Substitutions in a minibinder against a Rhodomicrobium MarR family regulator

Target, a MarR family transcriptional regulator: MLDTKSGAGQTGRRRKKTPASRAPAIDSSIIHLLHRASQRASEIFAQETRDFDLTARQYAVVTTVARHEGLSQTDLVRLTGIDRSTLADVVQRLLKRGIIERERTMRDGRTYAVSLSAEGRELLDAIKPIARRADRLVMSCLGDEDGKLAAQILSRLLRKADEDGDDVFMKPAR

Starting binder, 76 residues: MTDEEYKGMFEVMLQIFEEEIYKPGADPEKIKEEYKEISYNHLREDLDEEEKEFIDELMEIFDAELEKLIEEFRAQ

Co-folded model of the target and the binder:
């Protein structure tokens, strides 16, 4: 018997503890929802791309390099939104696998220009339609209209954060 | 991560740091402290004690290389 004397509200045939006033459940927090959605999207990506040895972050870096051949490593940090230490790890792994290449630039000897190798282009061409399918699977959880709206809303959130600098949570609310 | 993977990661971090300190208006000392604080916290979070010892040794070398790059910058 785990009930105590205070179980009077809970022992009267039906433990009758007046429910606490409803605070929003943790699963309605936008921060928590974004975290759970990110985990689910990563699971979908990994399942669809399971025949490739490439994480979603590695894929994001590869696609960014493909769109902007000759980017500096600092530009990759800025364009991907990946923190410096994580990006450095991704870059060195992609270099070791021969998926990306780099060379010091003639314009500025302090900068490395990053590009895809021939093998990196072949990998990207093979995985890209599957990664696009993974995107469609994520969006299909919402239906076509809501999926497009969600992408627009998330893009707007991220654009505002970039305009406000390095720490979006430090900006005062109006 | 293997020892070689950690060393490769730190090499890329030094390259990114060098690019940043030569940008107009950069504050190399502030950027250095950001690299040390963020990289140290991120790298050690899930390591066992043997890995922590290795990372701490690499961080000492990394810190010395950051200082060296700042000294080279100041000599310009």

The target site was mostly helical, covering Q73, T74, V77 and much of R84 to K96, flanked by strand residues R102, R104 and Y112 and loop residues S72, R110 and T111. The binder met it mainly through helix 1. All structures and binding outcomes here were predicted by computation, and none was measured. Each variant was built on and compared with the best design so far, called the parent.

1. G8W replaced a helix 1 glycine that only grazed target Q92. The variant ranked lower. The tryptophan lay against target Q92 and K96, but these added contacts do not explain the loss; a large ring may be poorly suited to such polar neighbours.

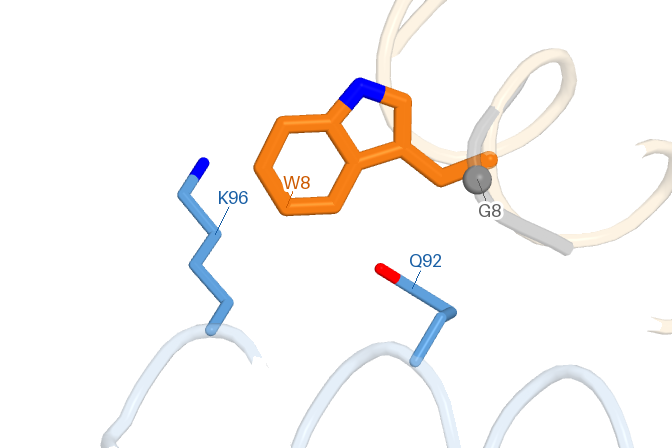
G8W beside target Q92 and K96, with the old residue in gray, the new one in orange and the target's residues in blue. Here and below, any dashes link polar atoms that lie close in one sampled model; the text follows the consensus of the predictions, so the two can differ.

2. E19R changed a helix 1 glutamate that hydrogen-bonded to target S72 and T74 and to the backbone of T74 and Y112, while resting against T74 and T111. Predicted affinity fell sharply. The variant could not be placed reliably on the target. Arginine donates hydrogen bonds, so it probably could not replace a carboxylate that accepted them.

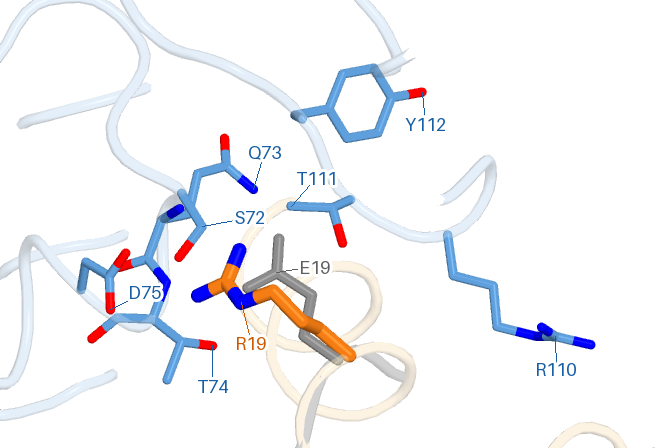
E19R laid onto the parent's pose, near target S72, T74, T111 and Y112.

3. E19D shortened the same glutamate, drawn from its contacts with target S72, T74, T111 and Y112, by one carbon. This ranked worse. Aspartate kept a hydrogen bond to T74 and contact with T111, and binder I16 now touched T74, but the bonds to S72 and the backbone disappeared. Reach evidently mattered as well as charge.

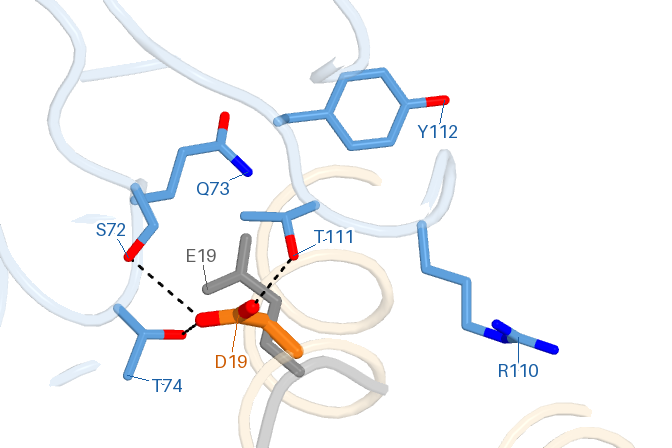
E19D with target S72, T74, T111 and Y112.

4. V12W enlarged a helix 1 valine that sat against target A88, V91 and Q92. The result was far inferior by the score. Tryptophan hydrogen-bonded to target Q73 and touched V77, L87, A88 and V91, while binder M13 lost target S85. Despite its wider reach, the ring probably disturbed the seating of the helix.

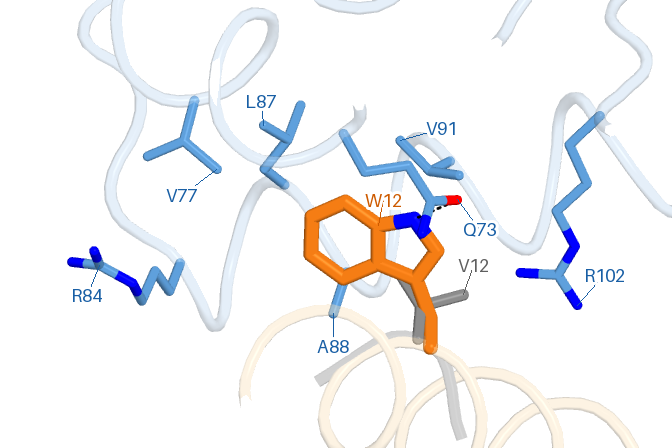
V12W among target Q73, V77, L87, A88 and V91.

5. E19F put an aromatic ring in place of the glutamate bonded to target S72, T74 and Y112. It ranked much lower. No dependable binding arrangement emerged, plausibly because phenylalanine offered nothing to the hydroxyl and backbone groups there.

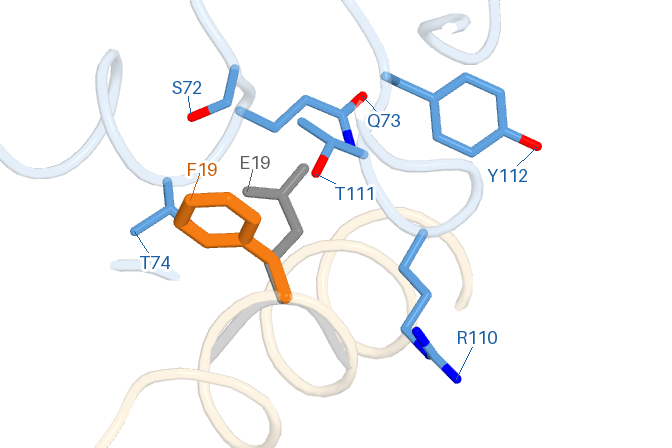
E19F superposed on the parent's pose, beside target S72, T74 and Y112.

6. E19K reversed the charge of that glutamate, the partner of target S72, T74 and Y112. Predicted affinity was far lower, and the position of the binder was uncertain. Like arginine, lysine cannot accept these hydrogen bonds, and nearby target R110 may also have repelled it.

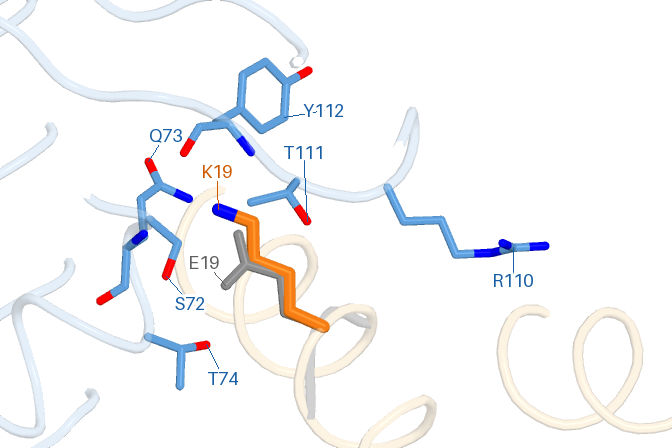
E19K laid onto the parent's pose, near target S72, T74, R110 and Y112.

7. V12D introduced an acid where valine had met target A88, V91 and Q92. The variant ranked far worse and gave no trustworthy complex. Burying a charge against alanine and valine was probably costly. Together with V12W, this suggested a need for a compact nonpolar side chain.

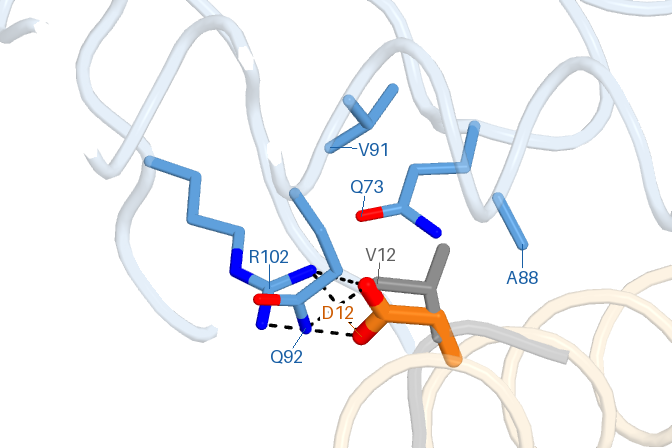
V12D with target A88, V91 and Q92.

8. Q15E altered a helix 1 glutamine that hydrogen-bonded to target Q73 and R102 and leaned on Y112. Predicted affinity rose, and the variant became the parent. Glutamate kept the Q73 bond and the Y112 contact while forming a salt bridge with R102. The likely benefit was a complementary charge with almost no change in shape.

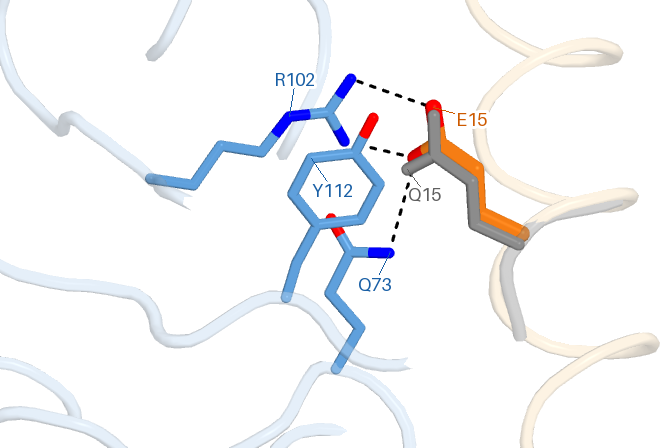
Q15E with target Q73, R102 and Y112.

9. E19Y replaced the glutamate that, in the new parent, hydrogen-bonded to target S72 and T74 and touched T111. It ranked far lower. Tyrosine lay against T74 and T111 without those hydrogen bonds, whose loss apparently outweighed new contacts of binder M13 with target R84 and binder H42 with target S85.

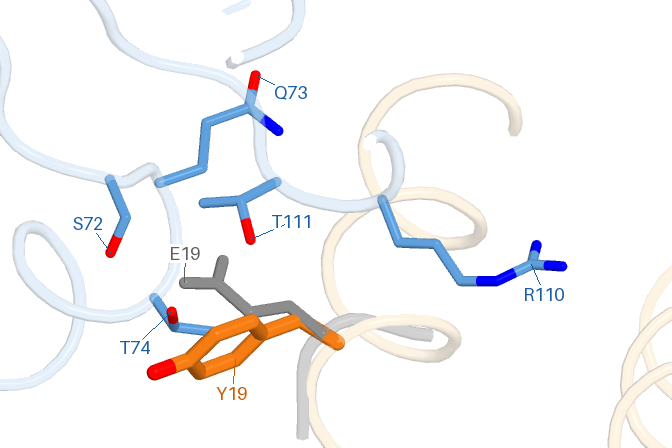
E19Y beside target S72, T74 and T111.

10. M13I exchanged a helix 1 methionine resting on target S85 and A88 for a branched side chain. Predicted affinity fell. Isoleucine touched the same residues, and binder H42 gained contact with S85, so the contacts leave the loss unexplained. Methionine's flexibility may have allowed a better fit.

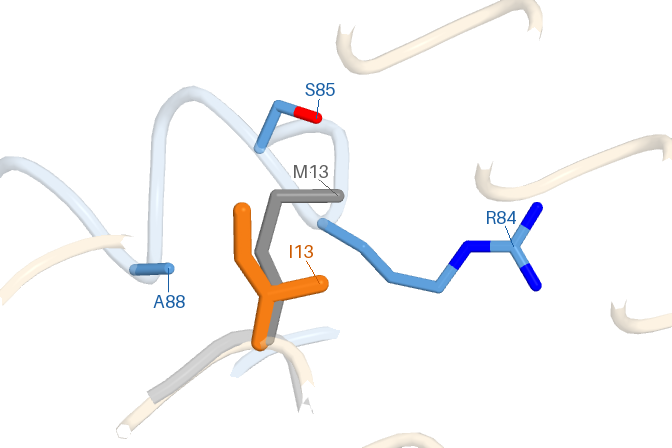
M13I near target R84, S85 and A88.

11. G8S added a small polar side chain where glycine had brushed target Q92. The ranking was essentially unchanged, and the parent was kept. Serine made fuller contact with Q92, suggesting that this position had room for a small residue but gained little from it.

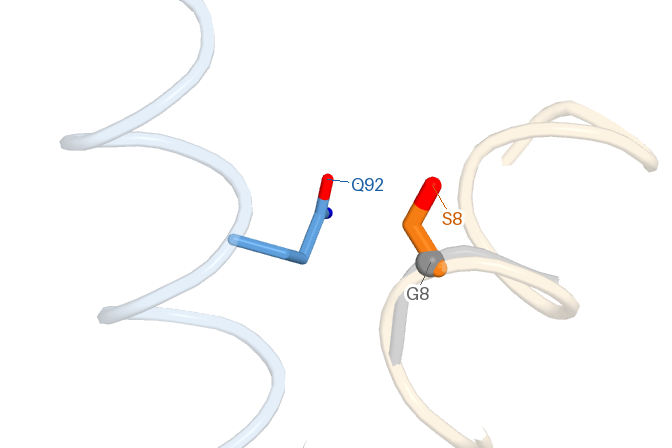
G8S next to target Q92.

12. E15M removed the carboxylate that paired with target R102 and hydrogen-bonded to Q73, beside Y112. The variant was inferior by the score. Methionine touched R102 and Y112 but made neither polar interaction, supporting the inference that this position rewarded charge and hydrogen bonding over nonpolar contact alone.

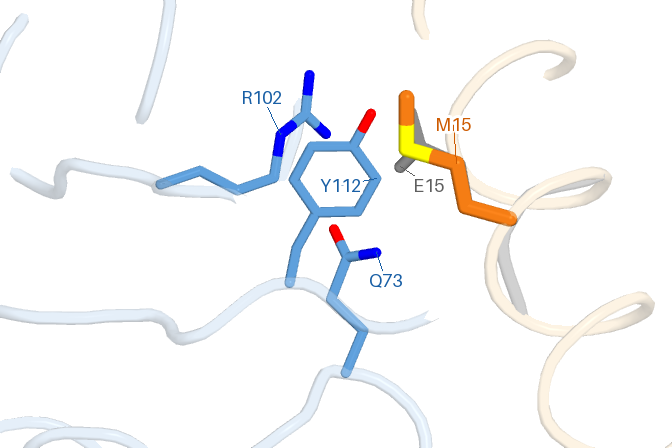
E15M with target Q73, R102 and Y112, the parent laid onto the variant's pose.

13. M9F changed a helix 1 methionine that lay against target A88 and D89. This ranked higher and was carried forward with Q15E. Phenylalanine kept both contacts and reached target S85. Binder E5 gained contact with target Q92 and a salt bridge to K96, and binder E11 paired with target R102; binder M1 lost target D89, and binder Y35 lost its hydrogen bond to target R84. The ring may have covered the helix surface better, although the gain could also have come from these wider adjustments.

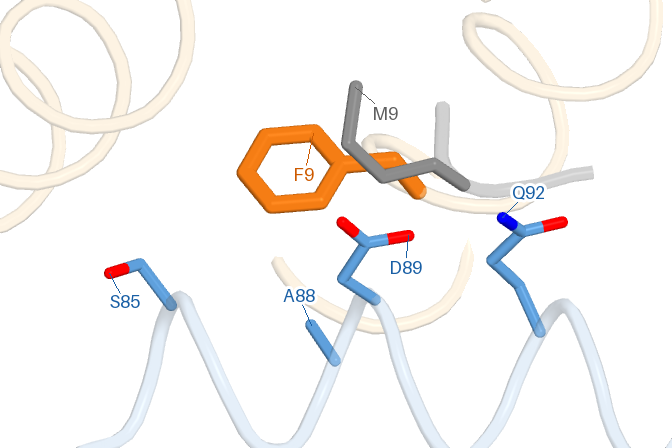
M9F against target S85, A88, D89 and Q92.

14. I55V trimmed a helix 3 isoleucine that had no consistent contact with the target. Predicted affinity stayed about level, and the parent remained. Valine was likewise out of contact, which probably explains the small effect.

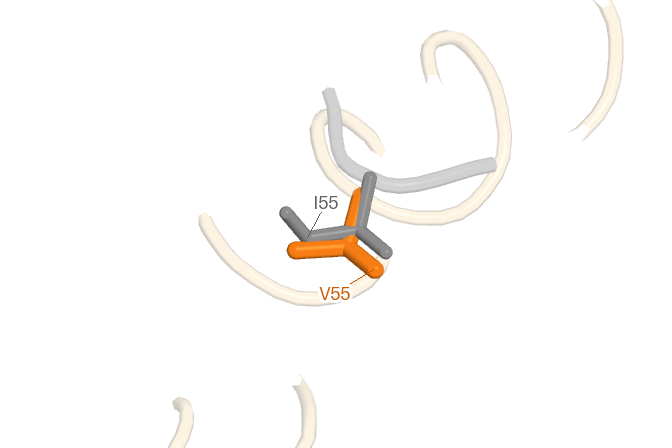
I55V, with no target residue close enough to be drawn.

15. E19Y, now on the parent carrying M9F and Q15E, again replaced the glutamate bonded to target S72 and T74. It ranked worse. The binder shifted, with tyrosine against target T74 and F169. Binder V12 traded target Q92 for Q73, binder M13 reached target R84, and binder E15 bonded to the backbone of target Q73. However, the salt bridges from binder E5 to target R93 and binder E15 to target R102 were lost, suggesting that E19 helped hold the whole helix in register.

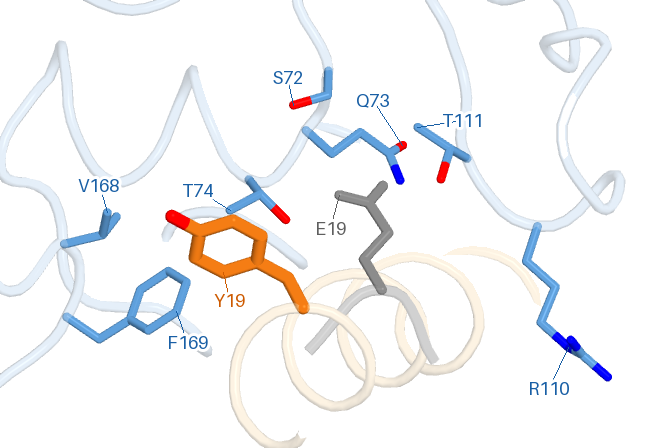
E19Y near target S72, T74, T111 and F169.

16. E19R was tested on this same parent, where the glutamate bonded to target S72 and T74 and touched T111. Predicted affinity dropped steeply, and again no binding position could be assigned with confidence. The improvements elsewhere apparently could not make up for losing this acceptor.

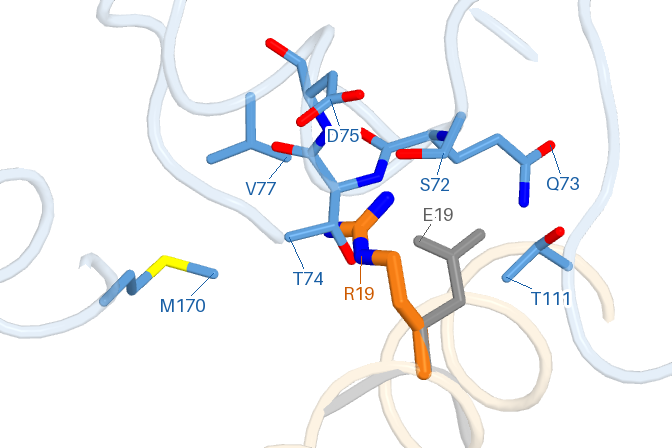
E19R superposed on the parent's pose, near target S72, T74 and T111.

The best design was variant 13, carrying M9F and Q15E. It ranked higher than the start, and its interface was predicted with confidence.

Its sequence: MTDEEYKGFFEVMLEIFEEEIYKPGADPEKIKEEYKEISYNHLREDLDEEEKEFIDELMEIFDAELEKLIEEFRAQ

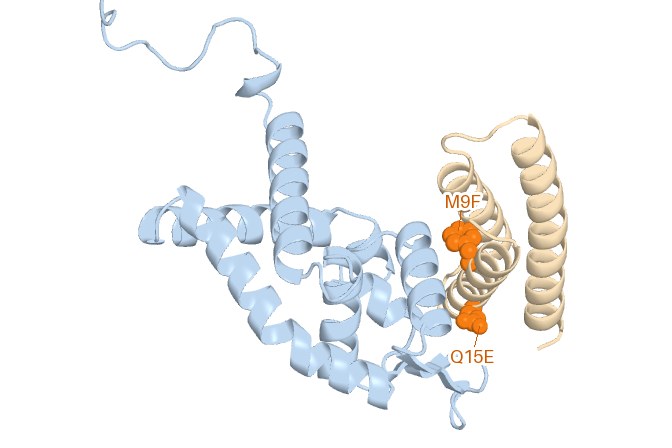
The final complex, with the target in pale blue, the binder in pale orange and the changed side chains, F9 and E15, as orange spheres.

The predictions favored a helix with nonpolar side chains over target A88 and acidic ones around them. Binder position 19 needed glutamate to hydrogen-bond with target S72 and T74; shorter, basic and aromatic replacements all ranked lower. Position 15 also favored glutamate, facing target R102 and Q73. Position 12 favored compact, nonpolar valine against target A88 and V91, and tolerated neither tryptophan nor aspartate. Phenylalanine was preferred to methionine at position 9, and methionine to isoleucine at 13, while position 8 was best kept small.

In the final model, binder E5 also paired with target R93 and K96, binder E11 with target R102, and binder E20 and E34 with target R84, though none of these positions was varied. The predictions argued against bulk at positions 8 and 12, and against trading the polar interactions at 15 and 19 for nonpolar contact.